Editing a nanobody against a DUF488 family protein: candidates and their predicted effects

The target is a DUF488 family protein from an unclassified Staphylococcus, and the binder is a nanobody; residues are numbered sequentially along each chain.

Target sequence: MTIKIERIYDKQPSSGLRILVDRVWPRGVAKKDAQLDHWLKEVGPTKKLRQWFDHDPEKFESFKEKYIAELQNNASQHESYQQLADIAADTDKKIILLYAAKDTTYNHAIILRDCLEKGTIKTQ
Starting nanobody, the first template: EVQLQASGGGLVQAGGSLRLSCAASRSTSSIIYMGWYRQAPGKQRELVASIYNDDITIYPDSVKGRFAISRDNAENTVYLQMNSLKPEDTAVYYCNTMTPGLRTFWGQGTQVTVSS

In silico complex, binder last:
């Protein structure tokens, strides 16, 4: 499976199966313009975890551990992750994980791609 | 491998308190995360409190202000103090942990029953 990570605000959107993985709808984006195939908002990190992280690079490894703990153990996030994994397994299209954050290096979408590629989170 | 022993459940009247304990088979200072979850009949297991190795805690709104998680590394034990209990808190309560290898281990459940 091929997984690309892209900001939803990018001027030249990639073709493929477009999946928004943010919990909150991106500001300034009309739904008709987003061209989403799926919005899996429950797969995103909790509000408290996002606020604690605040895209601080020094917190990223700790954020990854905490986010994986949420995805493994919190039912709504786990089920949404299972949906993401099922979608990725059922398509031959490129998967495009969309997110809103300005930080292209220290974000939760990079963690989701890594988990999907490595099978870090047990699904079924 | 981490083995977890949850205890402290029981029957309590609404408005009462209970304290749950989760004893770990290895040092709690060497693990990333410990959490308490609950599952009522016919419902999904849900988070009620978590604590990370840097002492960050997370609570859902349904228990915020009523439940408190704490950790005692000397005893390798995590506690859940449950105050102002409501009948809606009736469930089997489970503790879990996640180790640096990103593996999660679950304890056996302990029943909490809150009567009106």

Every structure and every effect on binding described here was computed by a prediction model, not measured, and is best read as a reasonable guess.

The first candidate carried T57L. T57 sits in CDR2, where its backbone hydrogen-bonded to the target's K48. With the template as the baseline, T57L was predicted to lower affinity for the target by a large margin, and the template stayed as it was. The model no longer placed the binder confidently, so L57 had no reliable contacts to describe. A backbone bond does not depend directly on the side chain, so the contacts do not explain the loss; a larger, greasy residue may simply have suited the space near a lysine poorly.

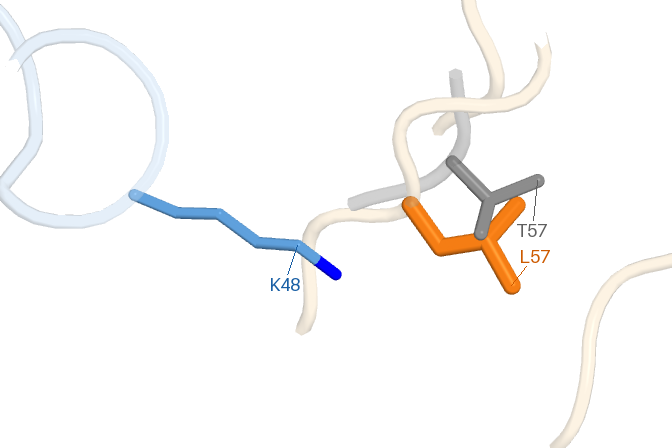
Close-up of T57L near target residue K48, with the old side chain in gray, the new one in orange and the target in blue. In every panel, a dashed line is a polar contact in that particular model; a bond that most other predictions lack is treated as absent in the text.

Next came L102I, in CDR3. L102 packed against the target's I68, and its backbone hydrogen-bonded to Q72. Carrying L102I, the binder was predicted to bind better than the template, so the edit was kept and this became the new template. I102 packed against I68 and Q72. Elsewhere, the binder's Y37 now packed on N74 and its D61 formed a salt bridge with K48, while its K64 came near K48, a like charge, and the T57 backbone bond was lost. The new salt bridge may have helped, alongside the change in side-chain shape.

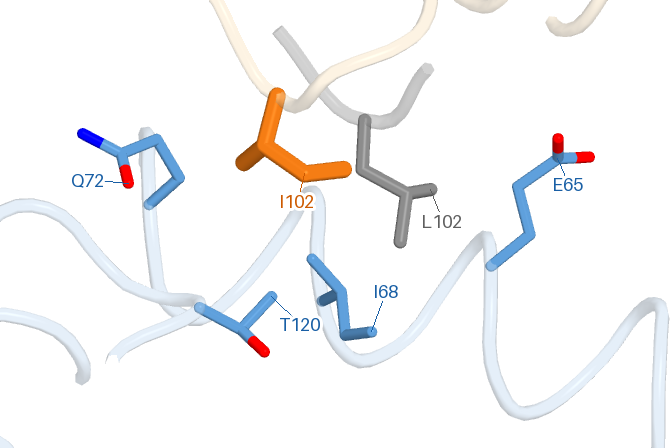
Close-up of L102I with target residues E65, I68, Q72 and T120.

The next candidate combined I56E, I58V and N96L. In CDR2, I56 packed on the target's K66 and I58 on K48; in CDR3, N96 hydrogen-bonded to N73. The binder with all three edits was predicted to fall far short of the template, which was retained. No dependable pose remained, so the new contacts are unknown. Leucine cannot replace asparagine's side-chain hydrogen bond, which may have contributed, but the three edits cannot be separated.

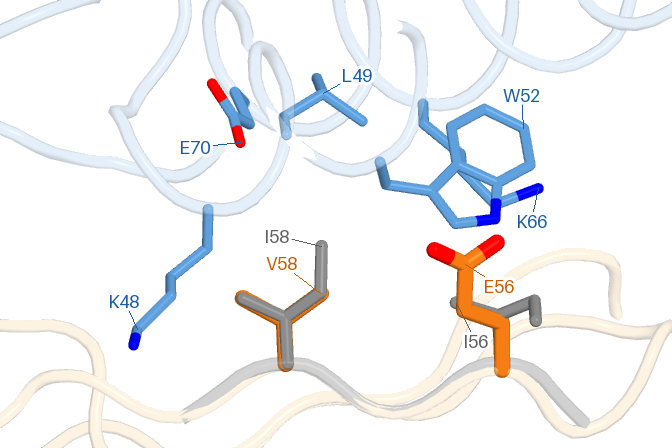
Close-up of I56E and I58V, laid onto the earlier design's pose, with target residues K48, L49, W52, K66 and E70.

M98F changed the middle of CDR3, where M98 packed on the target's A69 and Q72. With the template as the baseline, M98F was predicted to lower affinity for the target severely, and it was not carried forward. The model gave no trustworthy placement for F98. The ring is bulkier and stiffer than methionine's chain, so it may have lacked room.

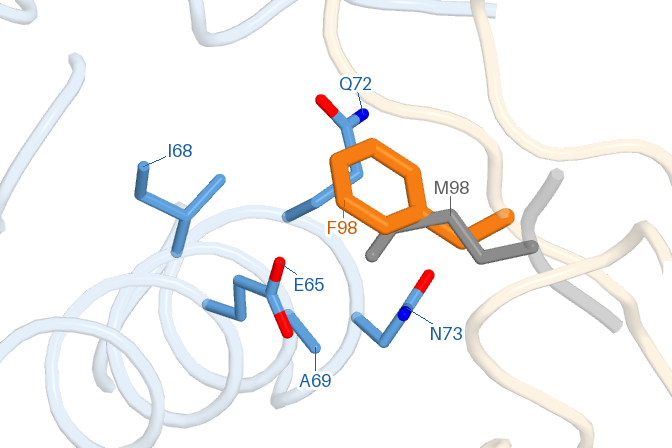
Close-up of M98F with target residues E65, I68, A69, Q72 and N73.

Another candidate joined Y33I in CDR1, Y52F in CDR2 and I102F in CDR3. Y33 packed on the target's A69, Y52 on K66 and A69, and I102 on I68 and Q72. Carrying the three edits, the binder was predicted to bind worse than the template, which stayed in place. I33 still packed on A69, but F52 kept only K66. F102 met E65, I68 and T120, and Y37 lost its packing on N74. The reduced contact around residue 52 may have mattered, though no single edit can be blamed.

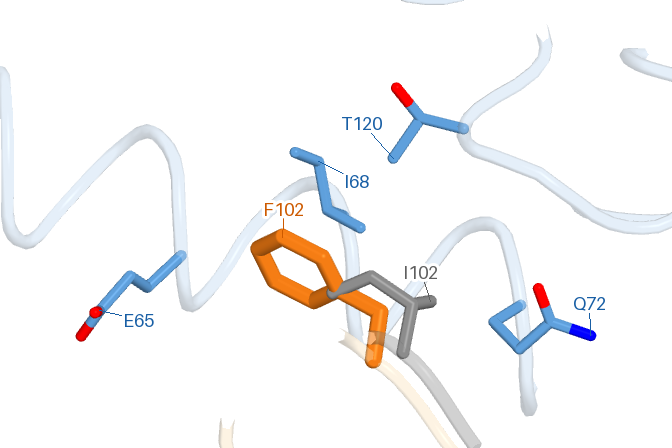
Close-up of I102F with target residues E65, I68, Q72 and T120.

I56K put a lysine in CDR2 where I56 had packed on the target's K66. This binder was predicted to underperform the template by a wide margin, so the edit was dropped. There was no reliable pose from which to read K56's contacts. Repulsion between two positively charged lysines is a likely reason.

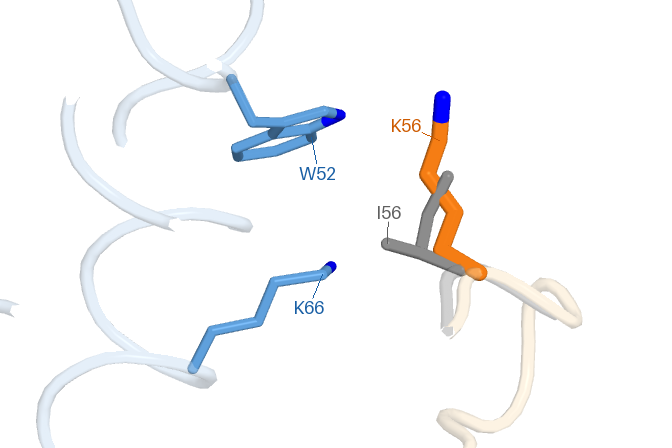
Close-up of I56K, laid onto the earlier design's pose, with target residues W52 and K66.

Y52L tested the CDR2 tyrosine that packed on the target's K66 and A69. With the template as the baseline, Y52L was predicted to lower affinity for the target greatly, and the template was unchanged. The binder's position became uncertain, leaving no contacts to assign to L52. Leucine is greasy but lacks tyrosine's broad aromatic ring, which may be what this spot needs.

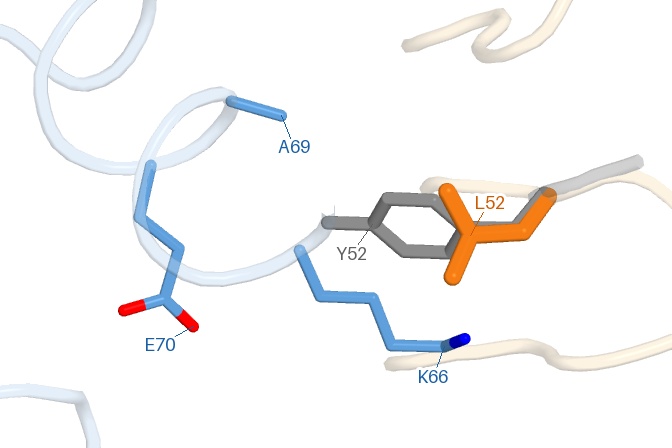
Close-up of Y52L, laid onto the earlier design's pose, with target residues K66, A69 and E70.

I102N returned to CDR3, where I102 packed on the target's I68 and Q72. Carrying I102N, the binder was predicted to bind worse than the template, and the edit was set aside. N102 made only slight contact with I68, Q72 and T120. A polar amide is probably a poor partner for the greasy side chain of I68.

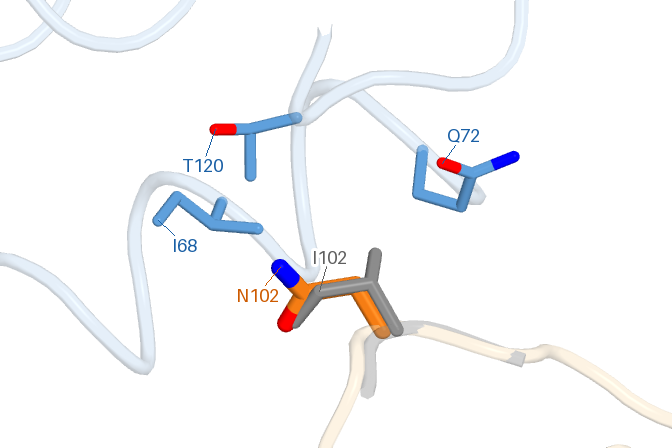
Close-up of I102N with target residues I68, Q72 and T120.

The following candidate carried D54W, G101I and T104N. D54, in CDR2, held a salt bridge with the target's K66. In CDR3, G101 lightly touched K122, and T104 hydrogen-bonded to N73. This binder was predicted to do far worse than the template, which was kept. With no confident placement, the new contacts could not be read. Tryptophan has no negative charge to pair with K66, a plausible part of the loss, but the other two edits may have contributed.

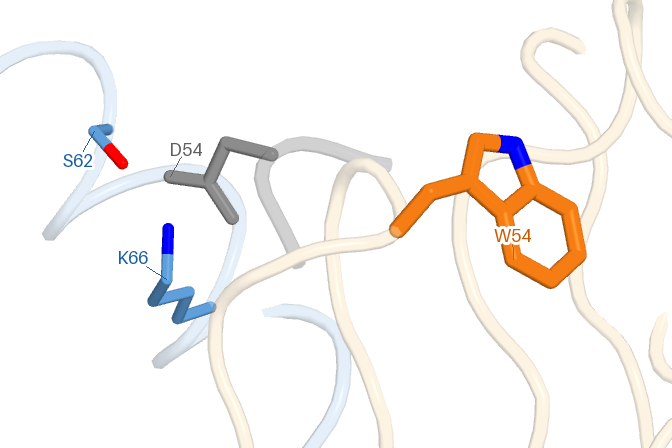
Close-up of D54W, laid onto the earlier design's pose, with target residues S62 and K66.

Y59Q altered a CDR2 residue at the edge of the interface, where Y59 made only faint contact with the target's K48. With the template as the baseline, Y59Q was predicted to keep affinity for the target about level, and it was not carried forward. Q59 touched K48 just as lightly. A side chain that contributes so little contact can probably be exchanged at little cost.

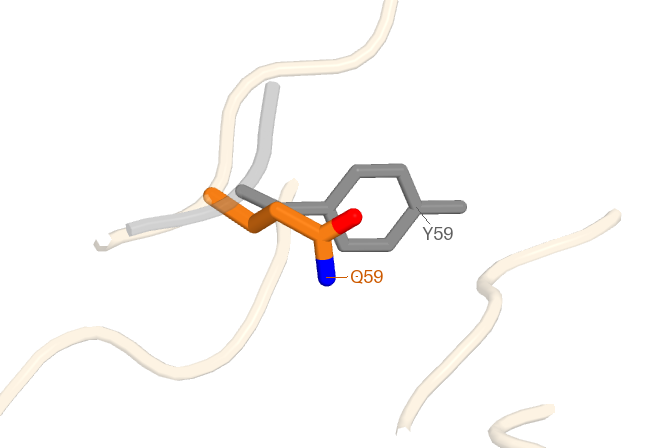
Close-up of Y59Q, with no target residue close enough to be drawn.

I32N, D54V and M98I were then combined. I32, in CDR1, lightly touched the target's E65; D54 held its salt bridge with K66; M98 packed on A69 and Q72. Carrying these edits, the binder was predicted to bind far worse than the template, which remained. The pose was again too uncertain to yield contacts. Valine, being uncharged, cannot make the salt bridge, which may explain part of the drop, but the edits were not tested apart.

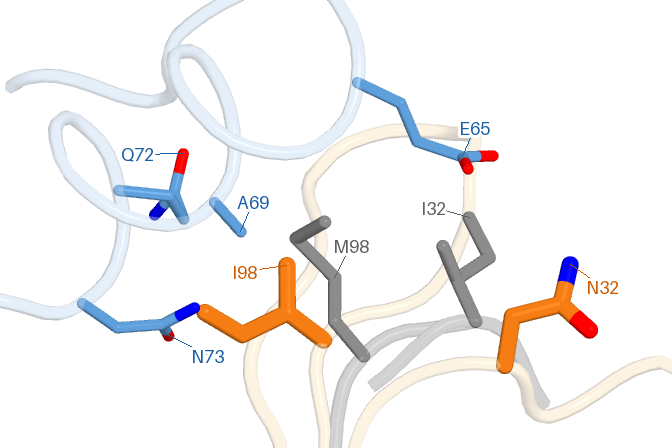
Close-up of M98I and I32N, laid onto the earlier design's pose, with target residues E65, A69, Q72 and N73.

Another combination held Y33I, Y52F and I56M. Y33 packed on the target's A69, Y52 on K66 and A69, and I56 on K66. This binder was predicted to underperform the template, so none of the edits was kept. M56 reached K48, L49, W52 and K66, while I33 stayed on A69 and F52 kept only K66. L47 gained packing on N74 and T57 regained its backbone bond to K48, but Y37 lost N74, I58 lost K48 and D61 lost its salt bridge with K48. That lost charge pairing may have outweighed the wider reach of M56.

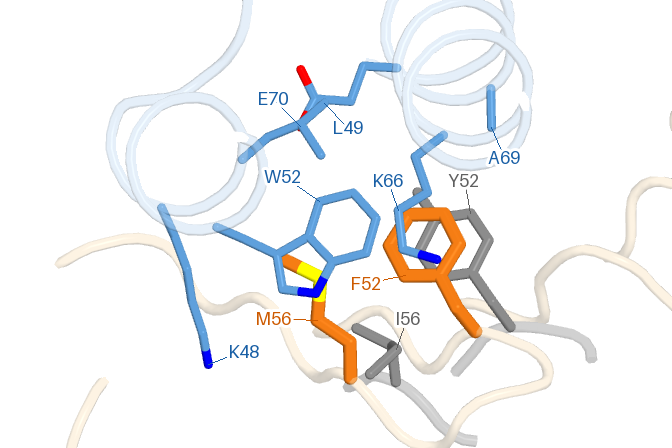
Close-up of I56M and Y52F with target residues K48, L49, W52, K66, A69 and E70.

M98Q placed a polar side chain where M98 packed on the target's A69 and Q72. With the template as the baseline, M98Q was predicted to lower affinity for the target sharply, and the template stood. No confident pose showed where Q98 would settle. Glutamine is of similar length but more polar, so it probably packs less well against A69.

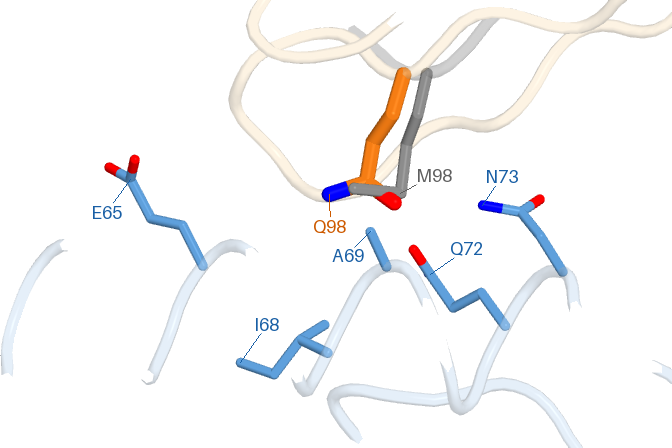
Close-up of M98Q with target residues E65, I68, A69, Q72 and N73.

Y52Q revisited the tyrosine on the target's K66 and A69. Carrying Y52Q, the binder was predicted to bind far worse than the template, and the edit was discarded. The model could not place the binder reliably. Like leucine, glutamine has no aromatic ring, which again may be the missing feature.

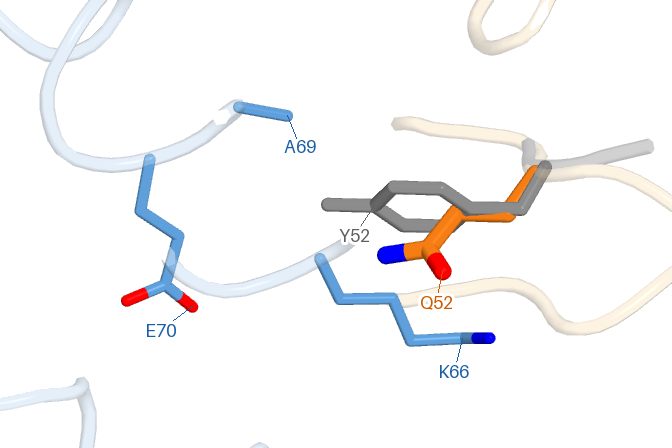
Close-up of Y52Q, laid onto the earlier design's pose, with target residues K66, A69 and E70.

T104V, in CDR3, replaced a threonine that hydrogen-bonded to the target's N73. This binder was predicted to roughly match the template, which was left unchanged. V104 only grazed Q72 and N73, without the hydrogen bond. Valine is close to threonine in size, so the swap probably disturbed little, and the bond itself may add little.

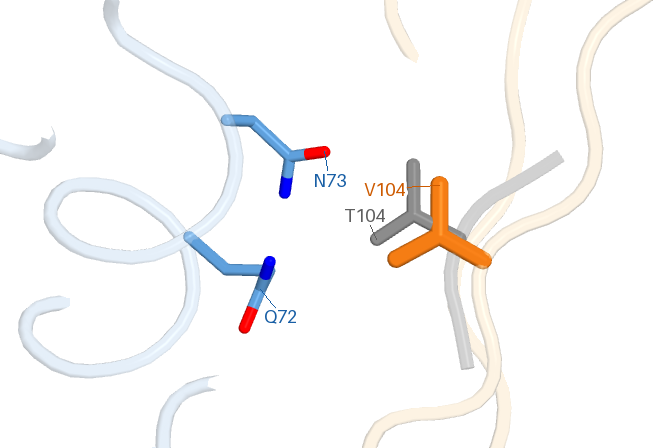
Close-up of T104V with target residues Q72 and N73.

N53R changed a CDR2 residue that had lightly touched the target's E65. With the template as the baseline, N53R was predicted to raise affinity for the target, and the binder carrying it became the new template. R53 formed a salt bridge with E65. Y33 also gained packing on N73, while Y37 lost its contact with N74. The pairing of opposite charges is the likely reason.

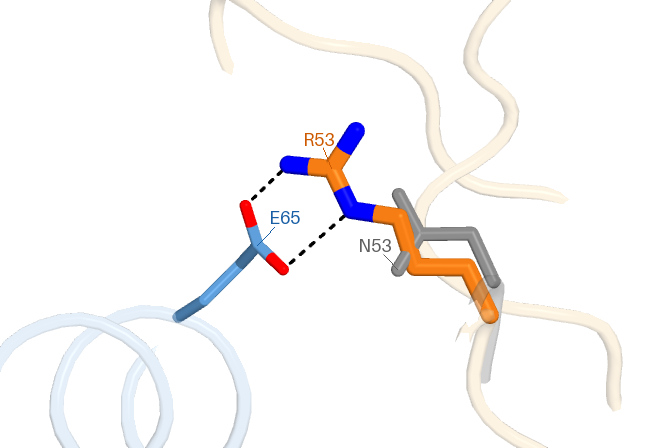
Close-up of N53R with target residue E65.

On that template, Y33S, M98F and I102F were made together. Y33 packed on the target's A69 and N73, M98 on A69 and Q72, and I102 on I68 and T120. Carrying all three, the binder was predicted to bind better than the template, and the edits were kept. S33 barely met A69, but F98 packed on I68, A69 and Q72, and F102 held I68 and T120. T104 gained packing on N73, while Y52 lost A69 and N96 lost its bond to N73. The smaller serine may have made room for the aromatic rings, though no candidate isolated this.

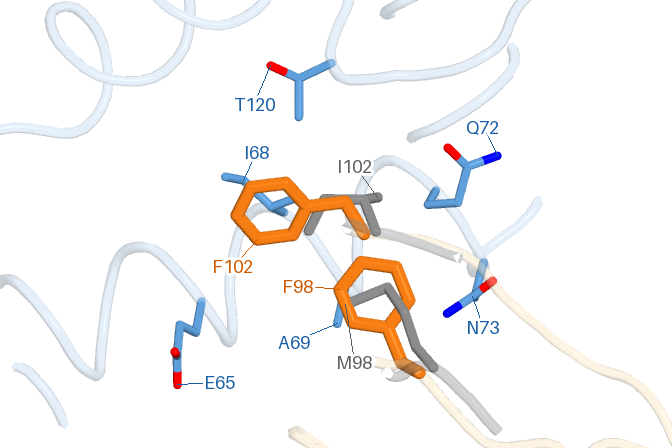
Close-up of M98F and I102F with target residues E65, I68, A69, Q72, N73 and T120.

This last binder was the overall best, predicted to bind far better than the starting nanobody. It differs from the start by Y33S, N53R, M98F and L102F.

Final nanobody: EVQLQASGGGLVQAGGSLRLSCAASRSTSSIISMGWYRQAPGKQRELVASIYRDDITIYPDSVKGRFAISRDNAENTVYLQMNSLKPEDTAVYYCNTFTPGFRTFWGQGTQVTVSS

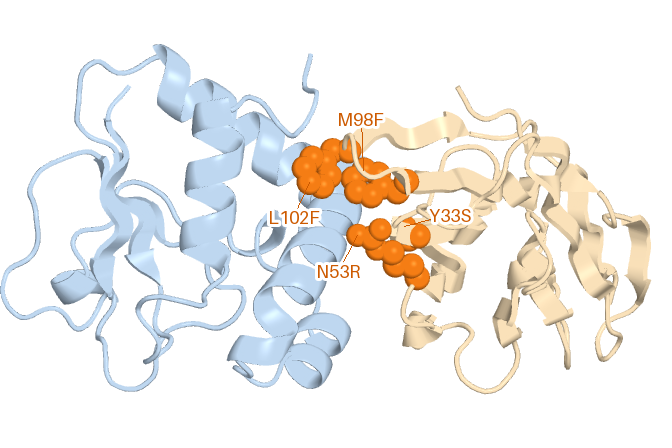
The whole final complex, with the target in pale blue, the binder in pale orange and the side chains that differ from the start as orange spheres.

Taken together, the predictions favor a binder that joins greasy CDR3 packing to well-placed charges in CDR2. Position 102 wants a hydrophobic side chain against the target's I68: isoleucine was favored over leucine, and asparagine was not. Phenylalanine there appeared in both a weaker and a stronger combination, so its own effect is open. Position 98 also favors greasy packing on A69, and glutamine should be avoided. Phenylalanine at 98 fared badly alone on an earlier template, but well beside S33 and F102 once R53 was present, so its neighbors probably matter.

In CDR2, position 52 favors tyrosine over leucine or glutamine; phenylalanine was tried only in weaker combinations. Arginine at 53 suits the acidic E65. Aspartate at 54 pairs with K66, and both combinations that removed it fared far worse, though neither proves its worth alone. Isoleucine at 56 is a sound choice beside K66, and lysine there is best avoided. Leucine at 57 is also disfavored, for reasons the contacts leave unclear. Positions 59 and 104 tolerated the single edits tried, so they look like freer places to vary.